The target is a DUF2383 domain-containing protein from Pseudomonadota, and the sequence used here may be a single domain of it.

Target sequence: MNNDENSLSESDRFEVANILTRRSNEIAGFADAYRNDPKHFGSVEMALSREIDRLRSLADRVKNATPLPGTSK

The starting design, a minibinder of 86 residues: MKKLIKKIKKLEKAVEKGEPVEKLKRLYQEALNEIIEEMRELMAGDYSSKEGKKEEKKYKKKFAKAAGKLAELAKKIEKKEAEENQ

Computed backbone of the complex, before any changes:
Amino acid sequence: MNNDENSLSESDRFEVANILTRRSNEIAGFADAYRNDPKHFGSVEMALSREIDRLRSLADRVKNATPLPGTSK
Amino acid sequence: MKKLIKKIKKLEKAVEKGEPVEKLKRLYQEALNEIIEEMRELMAGDYSSKEGKKEEKKYKKKFAKAAGKLAELAKKIEKKEAEENQ
């Protein structure tokens, strides 16, 4: 993985991180729309909160560009 | 809504068959994207009329059912991924 053509620039990383964060916020709004619907809230929250957390974690990883051992070889 | 149900069923079958985690994650993301698109349409709708309120209730019920199935499948994929990373 020494081919820099396959890596993202700092500007690209920030743009991708912003896209991921904006999507997570949109999805959080969808989950919040069910707060007054207790019959359905649990199922919707379970499905969406995992994705919200995943997107926010991915945005942090992309923004920080912390390489894992063995992935930069 | 039919597209969403089809994608969930496809994912469900792939999980049952023990398909590779990489494929399961792709199918999961496809179904999740479809849920989000349907929810975006729900959020953009005008439900102030009597017919609109009936339509909103119908959509919310369908979303909850689909979301529940996807959440169950997500747990199965997560468990399989943990086993493959051991």

The site on the target is almost entirely helical. It offers a largely hydrophobic surface formed by Ile27, Phe30, Ala33, Tyr34, Val44, Met46, Ala47 and Leu48, along with the charged Arg23, Glu26, Asp37, Arg50, Glu51 and Arg54. The binder meets it with helices 2 and 3.

Each candidate is made from the best design so far, called the parent, and compared with it. All structures and binding outcomes here are computed, not measured.

## Candidate 1: positions 36 and 39

With methionine in place of Ile36 and valine in place of Met39, both on helix 2, predicted affinity decreases. In the parent, Ile36 lies against the target's Arg23, Ile27 and Phe30, and Met39 against its Phe30, Tyr34 and Leu48. The candidate cannot be placed reliably, so its contacts are unknown. Valine may be too short to stand in for methionine, but either edit could be responsible.

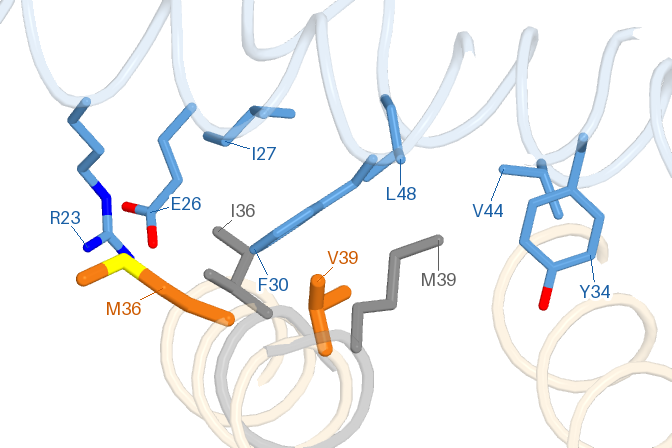
Methionine in place of Ile36 and valine in place of Met39, overlaid on the parent's pose near the target's Ile27, Phe30 and Tyr34, with old side chains gray, new ones orange and target residues blue. Here and below, any dashes link polar atoms that lie close in one sampled model; the description keeps to bonds found in a majority of the models.

## Candidate 2: positions 32 and 75

Methionine in place of Leu32 on helix 2 and glutamate in place of Lys75 on helix 3 leave predicted affinity about the same. Methionine rests against the target's Glu51 as leucine does, and the binder's Tyr28 gains a hydrogen bond to that glutamate. Position 75 only grazes the target's Arg50 with either charge, which may be why the reversal shows no benefit. Neither edit is kept.

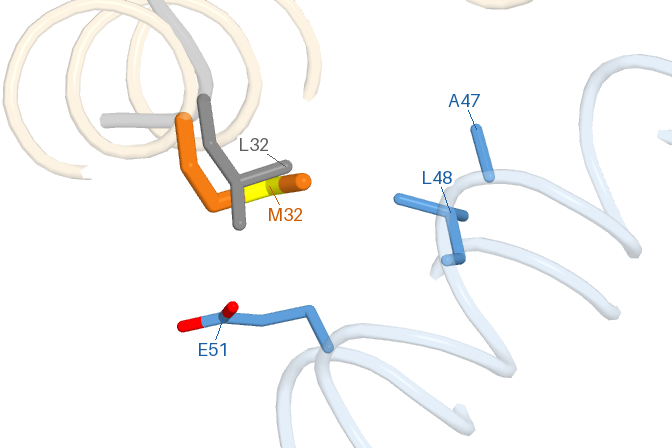
Methionine in place of Leu32, with the target's Ala47, Leu48 and Glu51.

## Candidate 3: positions 39 and 67

Leucine in place of Met39, with phenylalanine in place of Ala67 on helix 3, gives a predicted loss. The parent's Ala67 scarcely reaches the target's Ser43, Val44 and Ala47, and the candidate has no dependable pose. A rigid ring may be too bulky there, or leucine may fit the target's Phe30 and Tyr34 less well than methionine.

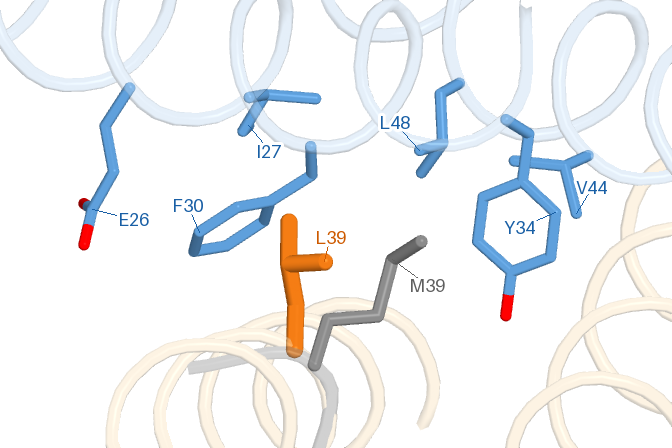
Leucine in place of Met39, overlaid on the parent's pose beside the target's Phe30, Tyr34 and Leu48.

## Candidate 4: position 60

Predicted affinity is essentially unchanged by arginine in place of Lys60 on helix 3. Both residues lie against the target's Tyr34 and make a backbone hydrogen bond to it. Arginine trades lysine's salt bridge with the target's Asp37 for a hydrogen bond to the target backbone at Ala33, apparently an even exchange. Lysine stays.

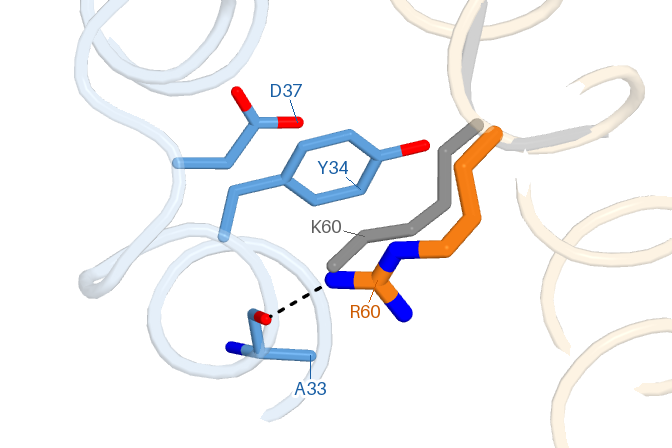
Arginine in place of Lys60, with the target's Ala33, Tyr34 and Asp37.

## Candidate 5: positions 43 and 71

This candidate has leucine in place of Met43 on helix 2 and glutamate in place of Ala71 on helix 3, and predicted affinity decreases. In the parent, Met43 covers the target's Phe30 and Ala33, while Ala71 meets its Met46 and Ala47. The new complex is too uncertain to read. A charge beside nonpolar residues could be costly, as could leucine's shorter reach.

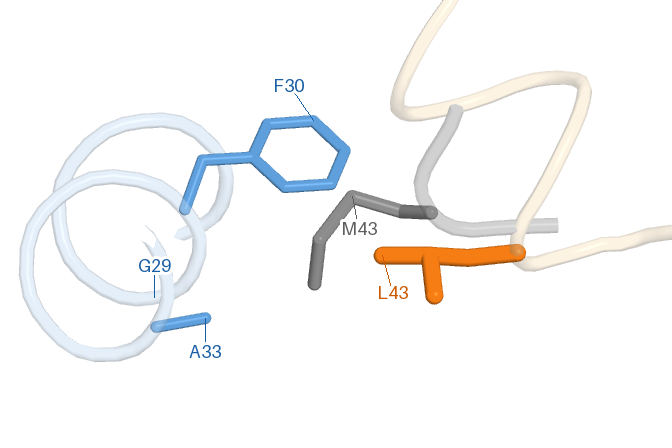
Leucine in place of Met43, with the target's Gly29, Phe30 and Ala33.

## Candidate 6: position 29

Valine in place of Gln29 on helix 2 brings a predicted loss. Glutamine forms a hydrogen bond to the target's Glu51, which valine's short hydrocarbon side chain cannot make. That is a likely cause, though there is no trustworthy pose to confirm it.

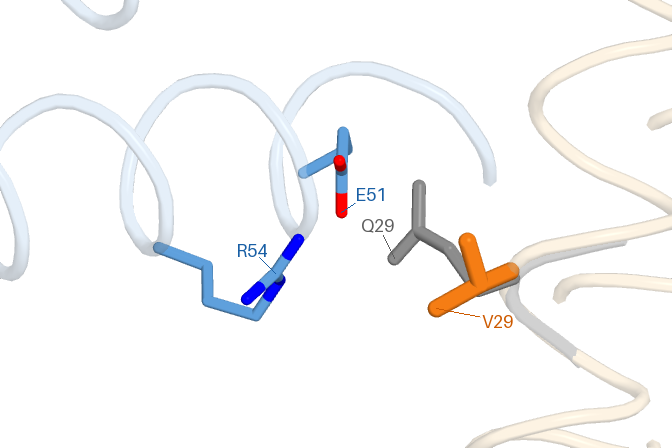
Valine in place of Gln29, superimposed on the parent's pose near the target's Glu51 and Arg54.

## Candidate 7: position 40

With tyrosine in place of Arg40 on helix 2, predicted affinity decreases. The parent's arginine sits close to a like charge, the target's Arg23, but also forms a salt bridge with its Glu26 and leans on its Phe30. Where tyrosine would sit is unclear. The result suggests that arginine's favorable contacts outweigh the repulsion.

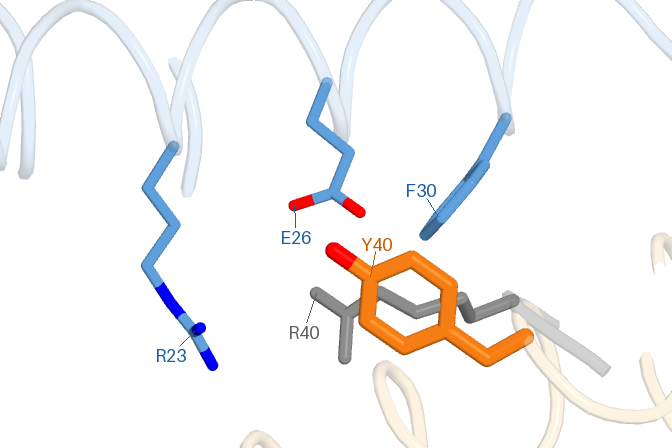
Tyrosine in place of Arg40, overlaid on the parent's pose with the target's Arg23, Glu26 and Phe30.

## Candidate 8: positions 32 and 40

Glutamate in place of Leu32 and valine in place of Arg40 together produce a predicted loss. No reliable pose emerges, but the parent's contacts make both edits suspect. The first would put a negative charge beside the target's Glu51, and the second removes the salt bridge to its Glu26.

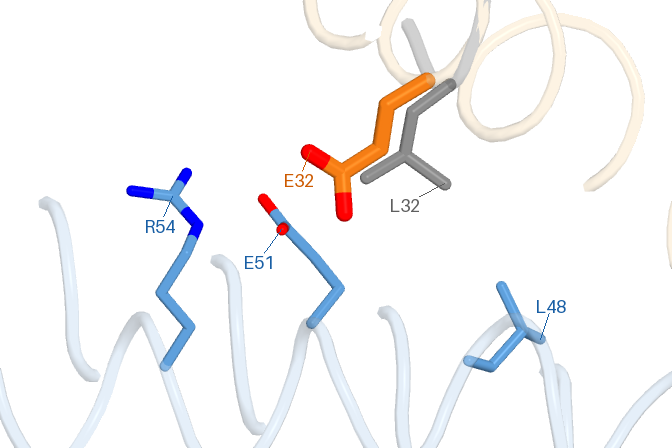
Glutamate in place of Leu32, set on the parent's pose near the target's Leu48, Glu51 and Arg54.

## Candidate 9: positions 32 and 71

With methionine in place of Leu32 and leucine in place of Ala71, predicted affinity increases. Position 32 stays against the target's Glu51. Where alanine meets the target's Met46 and Ala47, leucine meets Met46 and Arg50. Elsewhere, the binder's Ile36 loses contact with the target's Phe30.

Methionine at 32 brings no evident benefit in candidate 2, so the larger nonpolar surface at 71 is the likelier cause, although neither edit is tested alone. Both carry forward into the new parent.

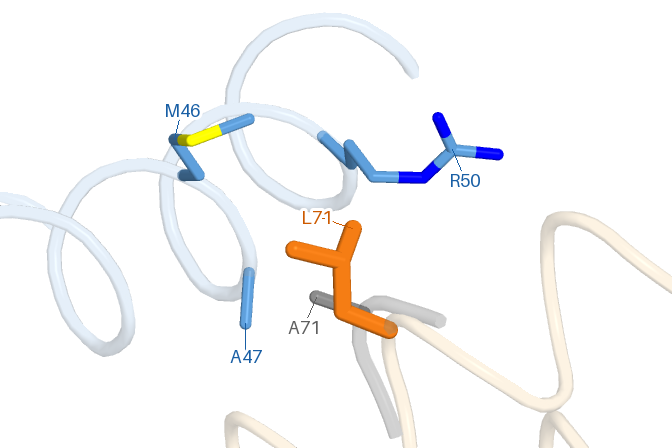
Leucine in place of Ala71, with the target's Met46, Ala47 and Arg50.

## Candidate 10: position 43

Phenylalanine in place of Met43 gives a large predicted gain. Its partners on the target are still Phe30 and Ala33, but a flat, rigid ring plausibly covers them better than a flexible chain and suits an aromatic neighbor. Contacts with the target's Arg23 also shift: the binder's Glu37 gains a salt bridge to it, while the binder's Asn33 loses its hydrogen bond and Ile36 its packing there. This candidate becomes the parent.

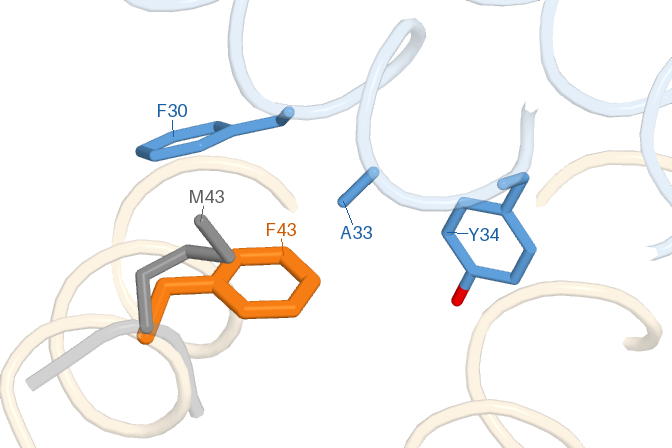
Phenylalanine in place of Met43, with the target's Phe30, Ala33 and Tyr34.

## Candidate 11: position 39

With leucine in place of Met39 as the only edit, predicted affinity decreases sharply. Leucine touches the same target residues, Phe30, Tyr34 and Leu48, so the local contacts do not explain the drop.

Elsewhere, the binder's Glu37 loses its salt bridge to the target's Arg23, which returns to the binder's Asn33 and Ile36. The binder's Lys60 loses a hydrogen bond to the target backbone at Ala33, and the binder's Phe63 settles against the target's Tyr34. A shift across the interface may contribute.

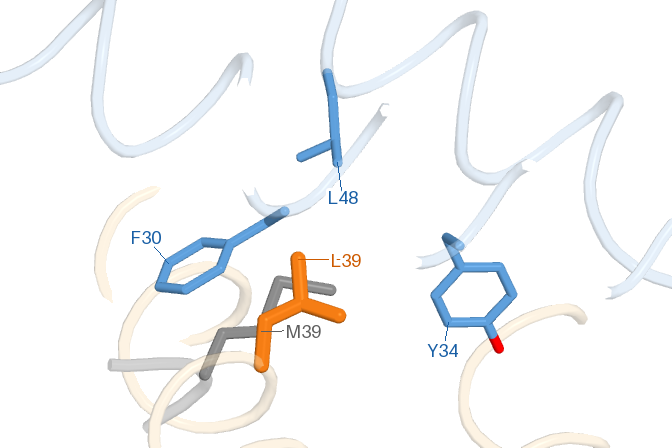
Leucine in place of Met39, with the target's Phe30, Tyr34 and Leu48.

## Candidate 12: positions 61 and 67

Aspartate in place of Lys61 and leucine in place of Ala67, both on helix 3, yield a predicted gain. Alanine only brushes the target's Val44 and Ala47, whereas leucine nestles against both and against Leu48. The binder's Met39 gives up its own contact with that target leucine, and the binder's Lys60 gains packing against the target's Ala33.

Position 61 exchanges a faint contact with the target's His40 for a like charge near its Asp37, which looks unhelpful. Hydrophobic filling at 67 is thus the more plausible cause, though it is not isolated. Both edits pass to the new parent.

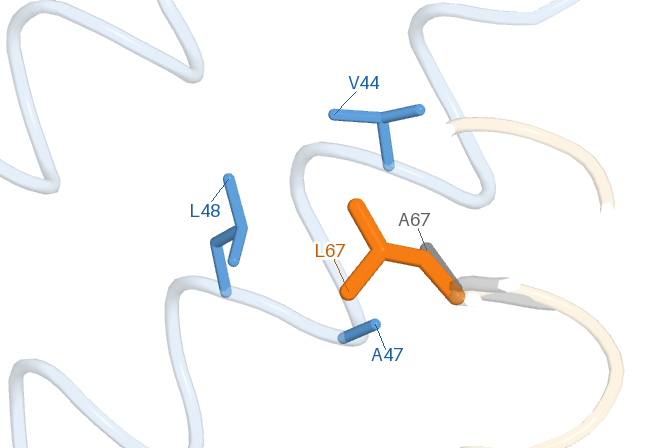
Leucine in place of Ala67, with the target's Val44, Ala47 and Leu48.

## Candidate 13: position 39

On this parent, leucine in place of Met39 leaves predicted affinity about level. Leucine keeps the target's Phe30 but loses its Tyr34, and the binder's Lys60 no longer rests on the target's Ala33. The contrast with candidate 11 shows that an edit's effect depends on its surroundings: perhaps position 39 matters less once the binder's Leu67 covers the target's Leu48. Methionine is retained.

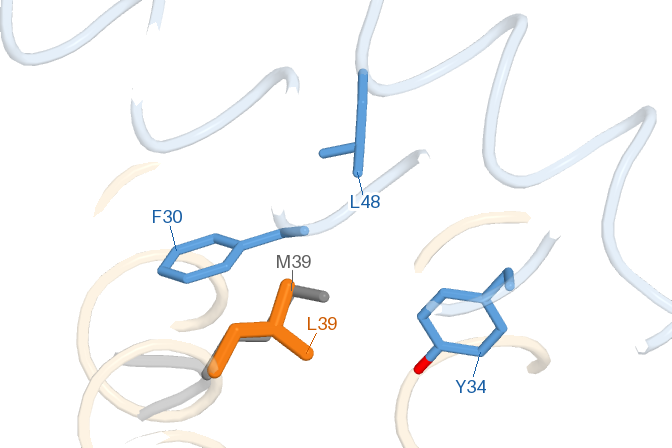
Leucine in place of Met39, beside the target's Phe30, Tyr34 and Leu48.

## Candidate 14: positions 23 and 63

Glutamate in place of Lys23 on helix 2, with tyrosine in place of Phe63 on helix 3, causes a large predicted loss. In the parent, Lys23 has no lasting contact with the target and Phe63 only skims the target's Tyr34. These contacts explain little, and the candidate's placement is uncertain. Tyrosine's added hydroxyl may be hard to accommodate, or the charge reversal may disturb the binder itself.

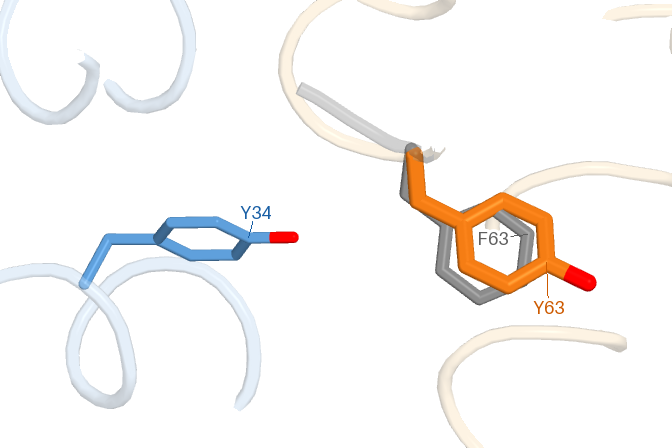
Tyrosine in place of Phe63, overlaid on the parent's pose near the target's Tyr34.

## Candidate 15: positions 63 and 75

When tyrosine in place of Phe63 is paired with leucine in place of Lys75, predicted affinity decreases steeply. The parent's Lys75 makes no consistent target contact, and again no pose can be trusted. The tyrosine shared with candidate 14 is the natural suspect, although it is never tried by itself.

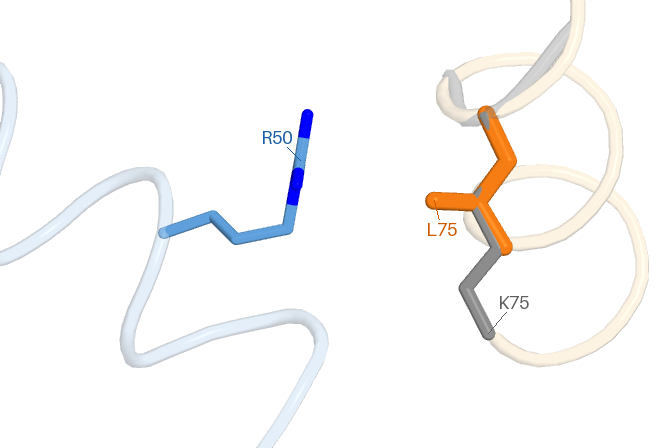
Leucine in place of Lys75, superimposed on the parent's pose near the target's Arg50.

## Candidate 16: position 32

Histidine in place of Met32 leads to a large predicted loss. Methionine, like leucine before it, lies against the target's Glu51, while the histidine candidate has no clear bound arrangement. The position seems to favor a nonpolar, non-aromatic chain despite its charged neighbor, which also fits the glutamate result in candidate 8.

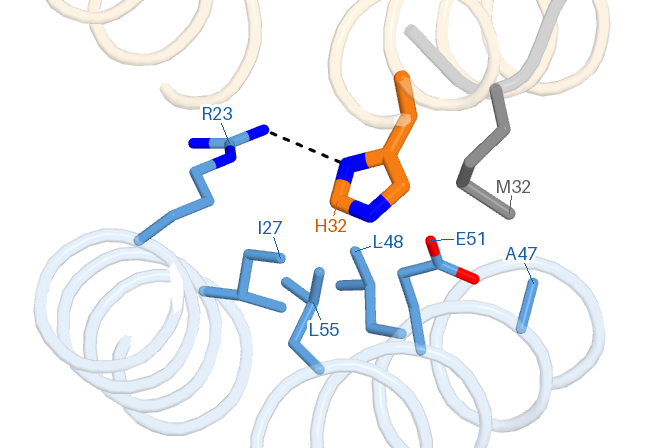
Histidine in place of Met32, with the target's Ile27, Leu48, Glu51 and Leu55.

## Candidate 17: positions 39 and 78

With leucine in place of Met39 and aspartate in place of Glu78 on helix 3, predicted affinity decreases greatly. The parent's Glu78 forms a salt bridge with the target's Arg50, and aspartate, one methylene shorter, may not reach. Leucine alone makes little difference on this parent, which points to the aspartate or the combination, though the modelled complex is too uncertain to show how.

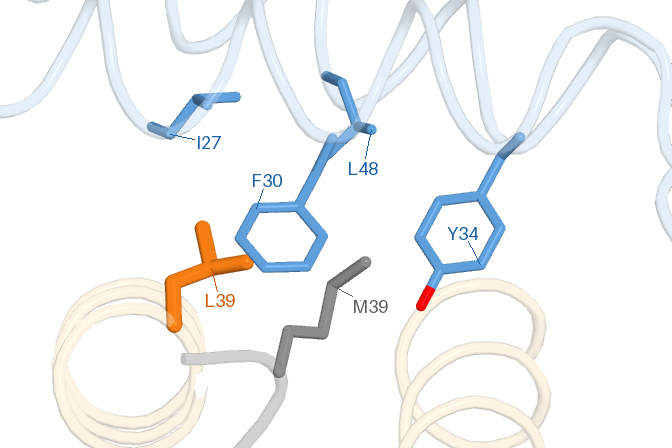
Leucine in place of Met39, with the target's Ile27, Phe30, Tyr34 and Leu48.

## What the target wants from a binder

The best design is candidate 12, a large predicted gain over the start with a confidently modelled interface. It carries Met32, Phe43, Asp61, Leu67 and Leu71.

Final sequence: MKKLIKKIKKLEKAVEKGEPVEKLKRLYQEAMNEIIEEMRELFAGDYSSKEGKKEEKKYKDKFAKALGKLLELAKKIEKKEAEENQ

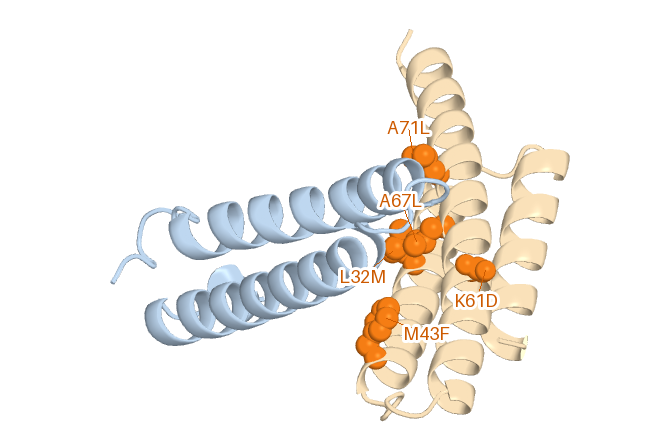
The final complex, with the target pale blue, the binder pale orange and side chains that differ from the start as orange spheres.

The predictions favor hydrophobic coverage from both helices. On helix 2, the clearest preference is phenylalanine at 43 against the target's Phe30 and Ala33. Alongside it, methionine at 39 meets the target's Phe30 and Tyr34, isoleucine at 36 its Ile27, and methionine or leucine at 32 its Glu51. On helix 3, they favor leucine at 67 over the target's Val44, Ala47 and Leu48, and at 71 over its Met46 and Ala47, though each leucine arrives with a second edit. Alanine at 64 rests on the target's His40.

Around this core, the favored design keeps long polar side chains: glutamine at 29 for the target's Glu51 and Arg54, glutamate at 37 for its Arg23, arginine at 40 for its Glu26, and glutamate at 78 for its Arg50. Lysine or arginine serves at 60, beside the target's Ala33 and Tyr34.

The predictions argue against valine at 29, histidine at 32 and tyrosine at 40, and leucine at 39 is neutral at best. Paired edits also cast doubt on shortening the glutamate at 78, adding a hydroxyl at 63, placing phenylalanine at 67 and introducing a negative charge at 32 or 71.